# Reshaping a nanobody against a plant L18e/L15P protein

The target was a ribosomal protein L18e/L15P domain-containing protein from flowering plants (Mesangiospermae), possibly a single domain of a longer chain.

Target sequence: MVIPPPERAARVTRFLKPYLLRMHFSNKYVSAQVIHSPTATVACSASSQEKLLRPDMGSTRDVAAAAKIGKLLGERLLLKGIPAVSIHMKREQKYHGKVKAVIDSVREAGVKLL

The site comprised a helical face spanning K71 to K80, a strand from V42 to S47, and nearby E50, K51, L52 and G81. The binder was a 126-residue nanobody, numbered here sequentially rather than by an antibody convention.

Starting design: EVQLVESGGGLVQPGGSLRLSCAASGRTFSIGAMAWFRQAPGQEREFVAGINLDNGFTLYADSVRGRFTNSRDNSKNTLYLQMNSLRAEDTAVYYCAALRRGYPLGSILNLDFDYWGQGTLVTVSS

Co-folded model of the target and the binder:
Amino acid sequence: MVIPPPERAARVTRFLKPYLLRMHFSNKYVSAQVIHSPTATVACSASSQEKLLRPDMGSTRDVAAAAKIGKLLGERLLLKGIPAVSIHMKREQKYHGKVKAVIDSVREAGVKLL
Amino acid sequence: EVQLVESGGGLVQPGGSLRLSCAASGRTFSIGAMAWFRQAPGQEREFVAGINLDNGFTLYADSVRGRFTNSRDNSKNTLYLQMNSLRAEDTAVYYCAALRRGYPLGSILNLDFDYWGQGTLVTVSS
Repeated sequence: MVIPPPERAARVTRFLKPYLLRMHFSNKYVSAQVIHSPTATVACSASSQEKLLRPDMGSTRDVAAAAKIGKLLGERLLLKGIPAVSIHMKREQKYHGKVKAVIDSVREAGVKLL
Repeated sequence: EVQLVESGGGLVQPGGSLRLSCAASGRTFSIGAMAWFRQAPGQEREFVAGINLDNGFTLYADSVRGRFTNSRDNSKNTLYLQMNSLRAEDTAVYYCAALRRGYPLGSILNLDFDYWGQGTLVTVSS
């Protein structure tokens, strides 16, 4: 009979927080992905390059575009039944500007930030 | 395999109402989300409304928010679209679509839904 081990922060965290939000910003476009860490697969994404968004997008790369992408990603996450994500910040990304716009808009759509 | 059958389309005057139905049959236990799309002649297919079948979260395109309402009959696996205050620009073939649970899609609002109906024509004309 195996007694359940106490929680181990590093390895257990992958299964307790399996959805990781990553953001990519280019000179022309904004994109964000939610990765399902245990399987290393993309669970959900949104990008200003999407054809379905072009009629509604005024810009594809600025802070306003980032906010629209964050809102769209949040809505898509909730439609897929993903209620919470953790944020992956790249070394060059800080919580301001476009990064802040994506993160805040995902939260404002109703997704919990872990 | 899942089969989706739309009904309720027809001719209606501007300002009028219609209720579309989508009946799902087959292996429906695997379906986690359903949605309505529409396509006008010469246009790309566009998202109209969607619902998560497990928790009831509902999403609407901005162009229909406040006028259209998604709902479902849990006992019959039927998705409804109540369309009020119809306008000429709402004229299109309306498609029902369904998405399996746990499907690793890049975008749920894409045309990558797993199952599609044949469509029902809605015409808004005076």

Nothing was measured at the bench: all structures and outcomes here are predictions.

In the starting model, N52 of the binder's CDR2 hydrogen-bonded to the backbone of target L79, F57 lay against target L78 and L79, and L59 against target E75. From CDR3, the Y103 backbone hydrogen-bonded to target K80, S107 bonded to target R76, and I108 rested on target R76 and L79.

## N52F

After N52F in CDR2, the binder showed a predicted loss in affinity relative to the starting design. The asparagine had both touched target L79 and bonded to its backbone, whereas the mutant could not be placed reliably. A phenyl ring cannot make that bond and may also have been too bulky.

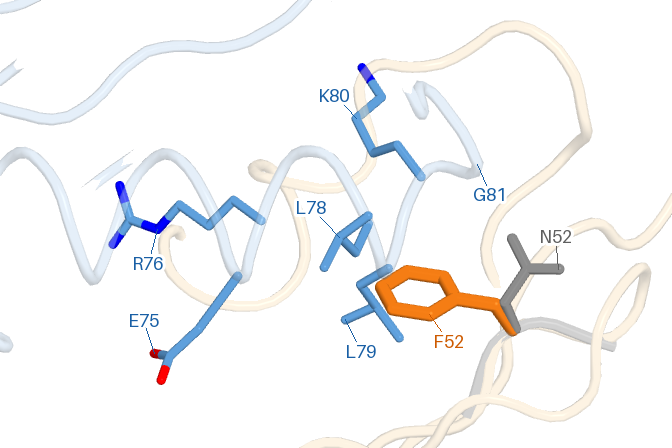
N52F overlaid on the earlier pose, with the old side chain gray, the new one orange and target residues, including L78, L79 and K80, blue. The close-ups each come from a single predicted structure, whose polar contacts are dashed; some don't hold up in repeat predictions, and the text doesn't count them.

## F57R

With F57R in CDR2, the modelled interaction was undermined. The ring had covered target L78 and L79, and no dependable pose emerged with arginine. A flexible, charged side chain was probably a poor partner for those leucines.

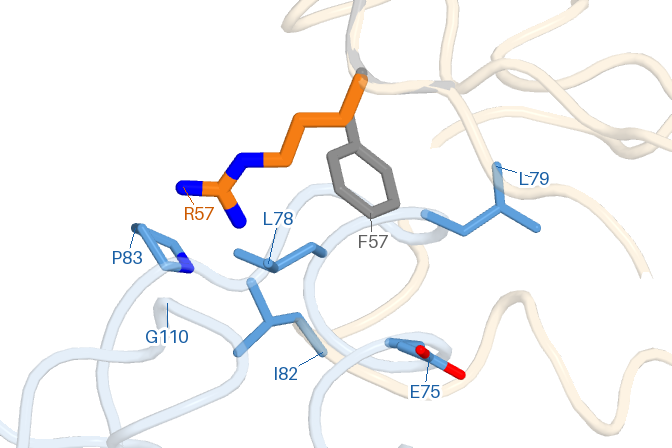
F57R overlaid on the earlier pose, near target E75, L78 and L79.

## F57L and L109E

The mutant combining F57L in CDR2 with L109E in CDR3 lost predicted affinity. Binder F57 had lain on target L78 and L79, while L109 only grazed target L72 and R76. The new pose was uncertain. Losing the ring seemed the likelier cause, although this mutant did not separate the replacements.

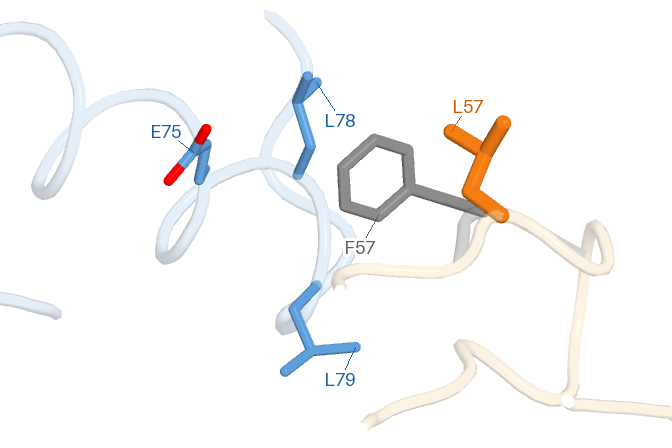
F57L overlaid on the earlier pose, beside target E75, L78 and L79.

## A33V

With A33V in CDR1, predicted binding went up. Alanine had scarcely reached target L79; valine packed against it, and the binder's framework residue F47 now did too. The added methyl groups plausibly filled out a hydrophobic cradle for that leucine. This mutant became the best design so far.

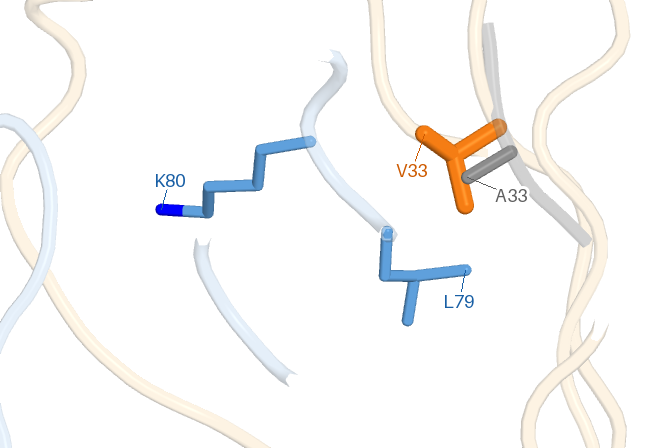
A33V beside target L79 and K80.

## L99Q and P104T

The prediction placed the CDR3 pair L99Q and P104T far below the best design so far. Binder L99 had rested on target K80 and P104 on target H36, but the mutant found no convincing pose. Lost nonpolar contact or a looser loop without proline could each have contributed.

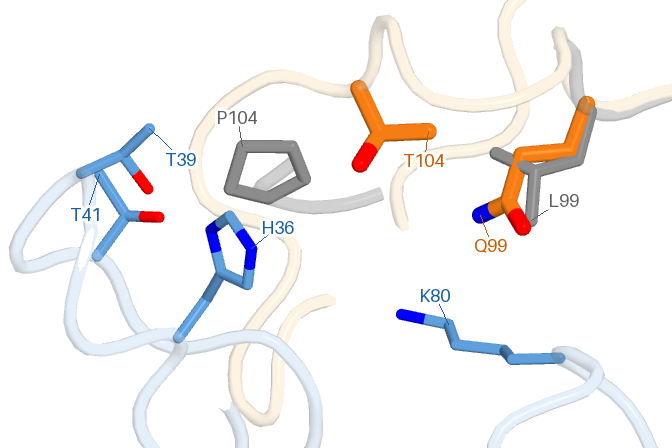
L99Q and P104T overlaid on the earlier pose, with target H36, T39, T41 and K80.

## L59D

After L59D in CDR2, the binder showed a large loss in computed affinity. Leucine had leaned on target E75, and the mutant's placement was unreliable. Aspartate would remove nonpolar surface and bring a negative charge close to the glutamate, so repulsion was a reasonable suspicion.

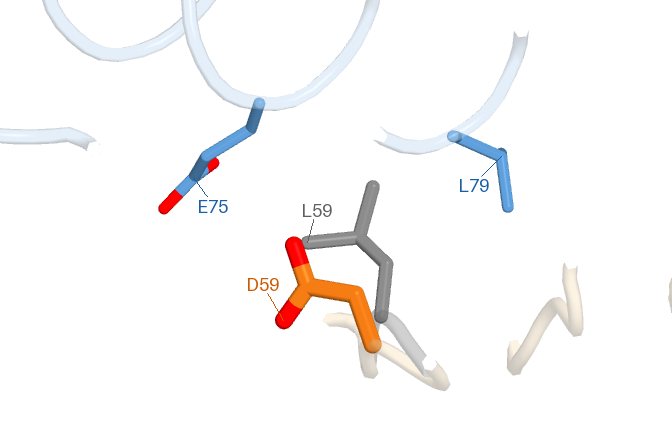
L59D overlaid on the earlier pose, beside target E75 and L79.

## I51S and L109D

With I51S in CDR2 and L109D in CDR3, the predicted interaction was essentially undisturbed. Binder position 51 brushed target L79 as either residue, and position 109 had no persistent contact before or after. Both seemed peripheral to the interface, and neither replacement was kept.

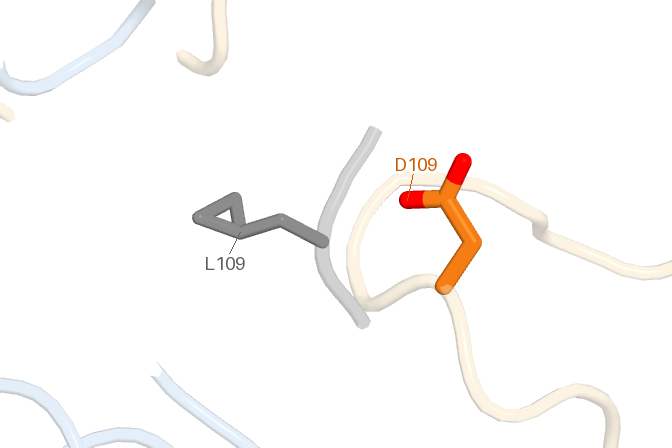
L109D, with the old binder overlaid on the new pose and no target residue near enough to draw.

## L59D and G106D

The mutant pairing L59D in CDR2 with G106D in CDR3 lost a great deal of predicted affinity. Binder L59 had contacted target E75, while G106 skimmed target V42 and A43; afterwards there was no trustworthy pose. Since L59D alone had produced a large loss, little could be concluded about G106D.

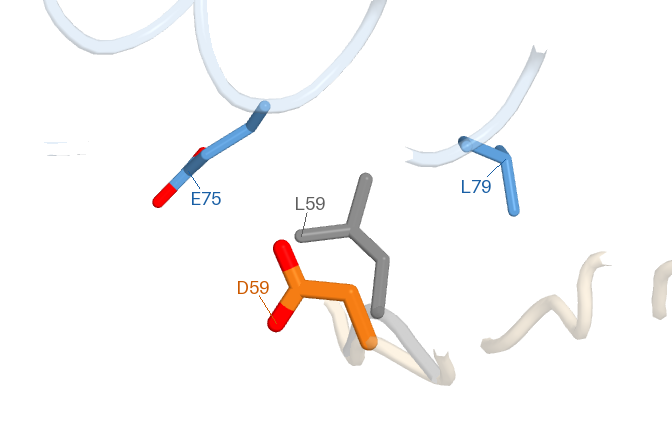
L59D from the double mutant, overlaid on the earlier pose near target E75 and L79.

## N52Q

With N52Q in CDR2, expected binding went down sharply. Asparagine had hydrogen-bonded to the backbone of target L79, and the glutamine mutant could not be positioned with confidence. Glutamine carries the same amide one methylene farther out, which suggested that reach mattered as well as polarity.

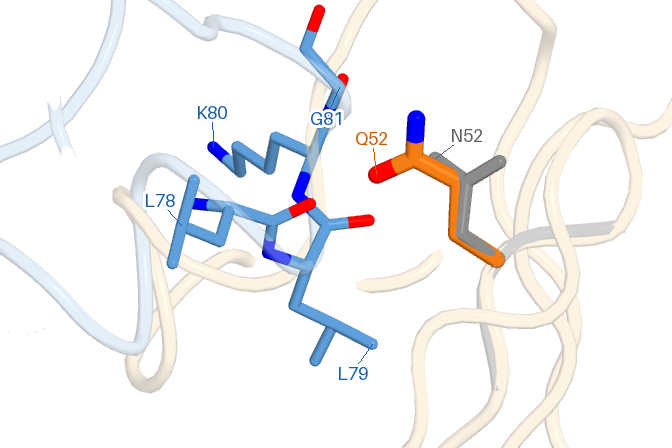
N52Q overlaid on the earlier pose, beside target L78 through G81.

## F57L

Modelling put F57L, now without an accompanying replacement, far below the best design so far. The CDR2 ring had spanned target L78 and L79, and leucine left the pose in doubt. Hydrophobicity alone was apparently insufficient; the broad, flat aromatic face may have been what suited this patch.

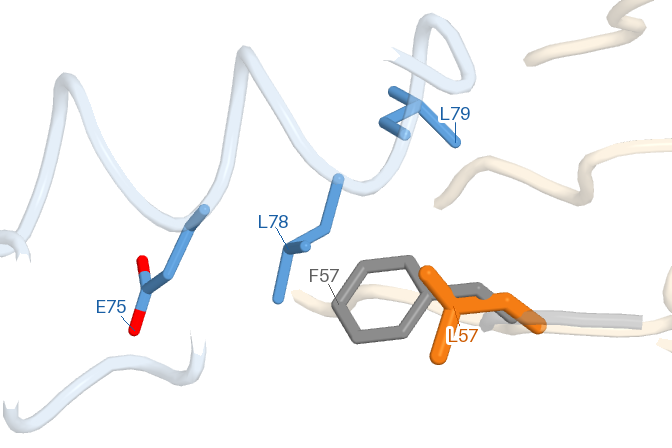
F57L with target E75, L78 and L79.

## L109V

After L109V in CDR3, predicted affinity was about equal to that of the best design so far. Leucine had made no lasting contact, and valine only brushed target E50 and R76. Such glancing contacts presumably added little, and the replacement was not retained.

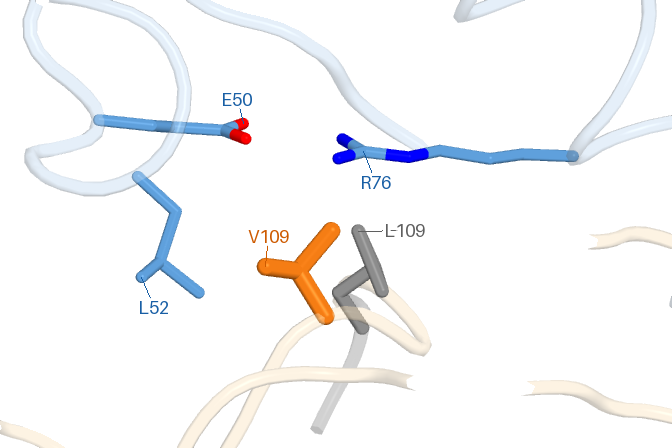
L109V near target E50, L52 and R76.

## F57I

F57I in CDR2 severely undermined the modelled interaction. Where phenylalanine had covered target L78 and L79, isoleucine gave no reliable arrangement. With arginine and leucine also disfavored, the case for a ring at this position grew stronger.

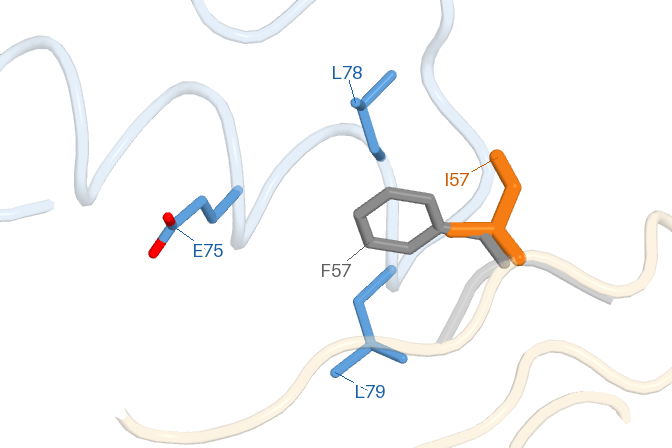
F57I with target E75, L78 and L79.

## I108N

The I108N mutant, altered in CDR3, gained predicted affinity. In the A33V background, binder I108 only grazed target S45 and K80, and asparagine kept just a light touch on K80. These contacts did not explain the gain, though a polar residue may sit more comfortably at a position so little engaged. I108N was carried forward with A33V.

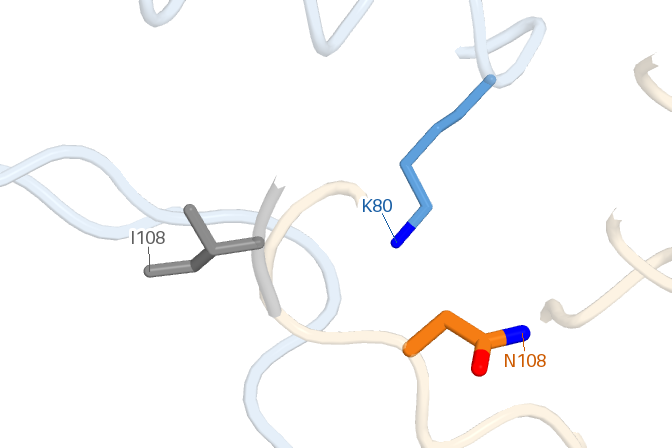
I108N near target K80, with the old binder overlaid on the new pose.

## L59M and D114A

With L59M in CDR2 and D114A in CDR3, computed binding went up. Leucine had contacted target E75 and L79, and the longer, more flexible methionine reached target R76 as well. Binder position 114 made no consistent contact as either residue.

The pose also shifted. Binder R65, in the framework, formed a salt bridge with target E75, the backbone of binder Y103 bonded to target K80, and binder L105 made a main-chain hydrogen bond with the backbone of target A43. Binder F47 lost its contact with target L79. Methionine offered the more direct explanation, but D114A could have influenced the loop, and neither was tested alone. Both entered the best design so far.

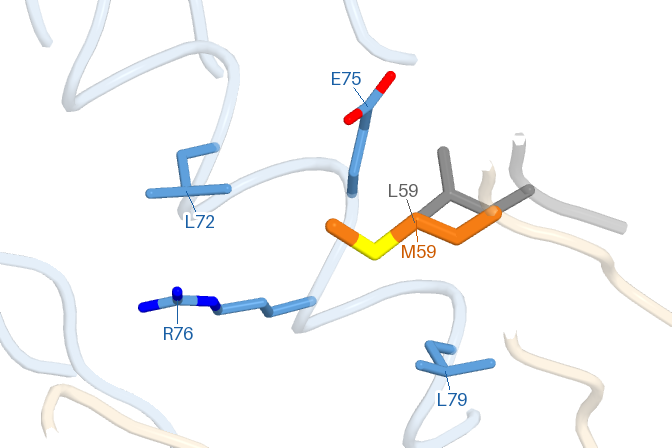
L59M among target L72, E75, R76 and L79.

## G106W

The prediction placed G106W in CDR3 below the best design so far. The glycine backbone had hydrogen-bonded to target R76, whereas tryptophan merely skimmed target V42 and K80. The binder lost the bonds from Y103 to target K80 and from L105 to target A43, along with the E44 contact on target K51.

New packing by binder F47, F57 and S107, on target L79, E75 and S45 respectively, apparently did not compensate. The bulky indole probably kept the loop from seating closely.

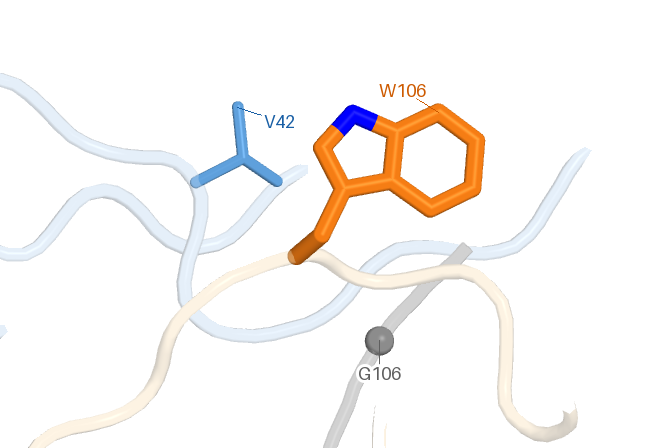
G106W near target V42, with the old binder overlaid on the new pose.

## N52D

After N52D in CDR2, the binder showed a large predicted loss in affinity. Asparagine had still been bonded to the backbone of target L79, and the mutant had no credible pose. Aspartate is nearly the same size, but its charged side chain cannot donate a hydrogen bond. Together with the phenylalanine and glutamine results, this pointed to a need for a short, neutral donor.

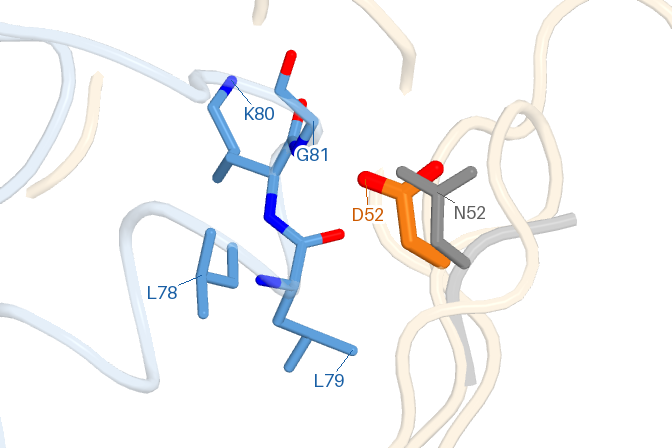
N52D overlaid on the earlier pose, beside target L78 through G81.

## L105I

The L105I mutant, altered in CDR3, roughly kept its predicted affinity. Isoleucine preserved the backbone pairing with target A43 and S45 and the packing against target R76, L79 and K80, while binder P104 gained a contact with target A43. A similarly sized hydrophobe seemed able to do the same job, but leucine was retained.

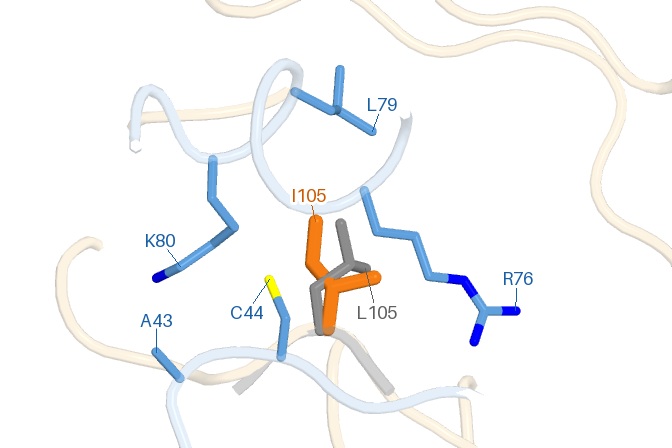
L105I among target A43, C44, R76, L79 and K80.

## L99D

With L99D in CDR3, predicted binding fell steeply. Leucine had touched target K80 only lightly, and aspartate made no stable contact. The larger change lay along the loop, where binder L105 lost its backbone bonds to target A43 and S45 and its packing on target R76. Binder N52 gained packing on target L79, and F57 on target E75, without rescuing the mutant. L99 may therefore have supported the shape of CDR3, a reading compatible with the earlier double mutant containing L99Q.

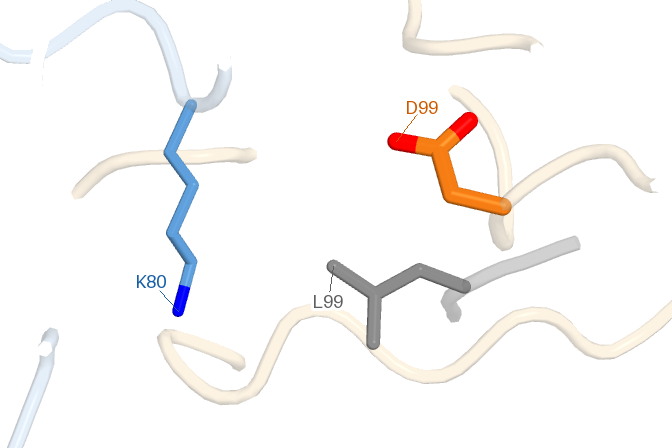
L99D near target K80.

## The final design and what the target favors

The best design overall carried A33V, L59M, I108N and D114A. It was predicted to bind far better than the start, with a confidently modelled interface.

Final sequence: EVQLVESGGGLVQPGGSLRLSCAASGRTFSIGVMAWFRQAPGQEREFVAGINLDNGFTMYADSVRGRFTNSRDNSKNTLYLQMNSLRAEDTAVYYCAALRRGYPLGSNLNLDFAYWGQGTLVTVSS

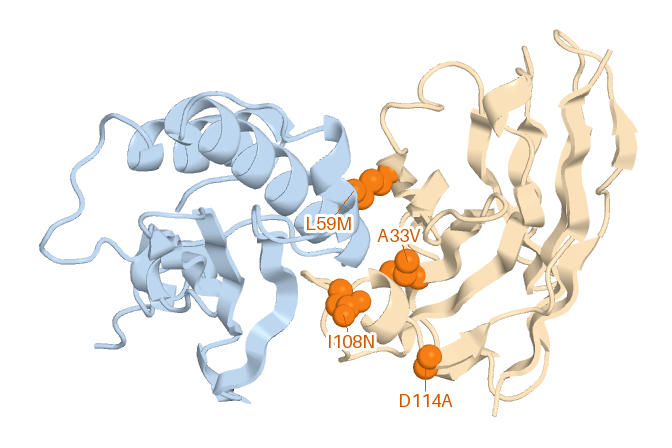
The final complex, with the target pale blue, the binder pale orange and side chains that differ from the start as orange spheres.

On the helix, the predictions favored a hydrophobic enclosure for target L79: valine at binder position 33, phenylalanine at 57 extending over target L78, and a nonpolar residue at 59, where methionine was favored in company with D114A. Binder N52 anchored this patch to the target backbone with its short amide. The framework also took part, with E44 against target K51 and R65 paired with target E75, although R65 sat near the like charge of target K71.

In CDR3, they favored a loop able to bring its backbone close to the target. Leucine or isoleucine at binder position 105 paired with the target strand while packing on the helix. The backbones of binder Y103, G106 and S107 bonded to target K80, R76 and S45 respectively, and S107 also bonded to target E50. Asparagine was preferred to isoleucine at binder position 108, while 51 and 109 tolerated the replacements tried.

The predictions argued against altering the binder's amide at 52, removing the ring at 57, placing an acid at 59 beside target E75, or putting a bulky residue at 106. They also favored keeping leucine at 99, a reminder that a residue making little contact may still hold its neighbors in position.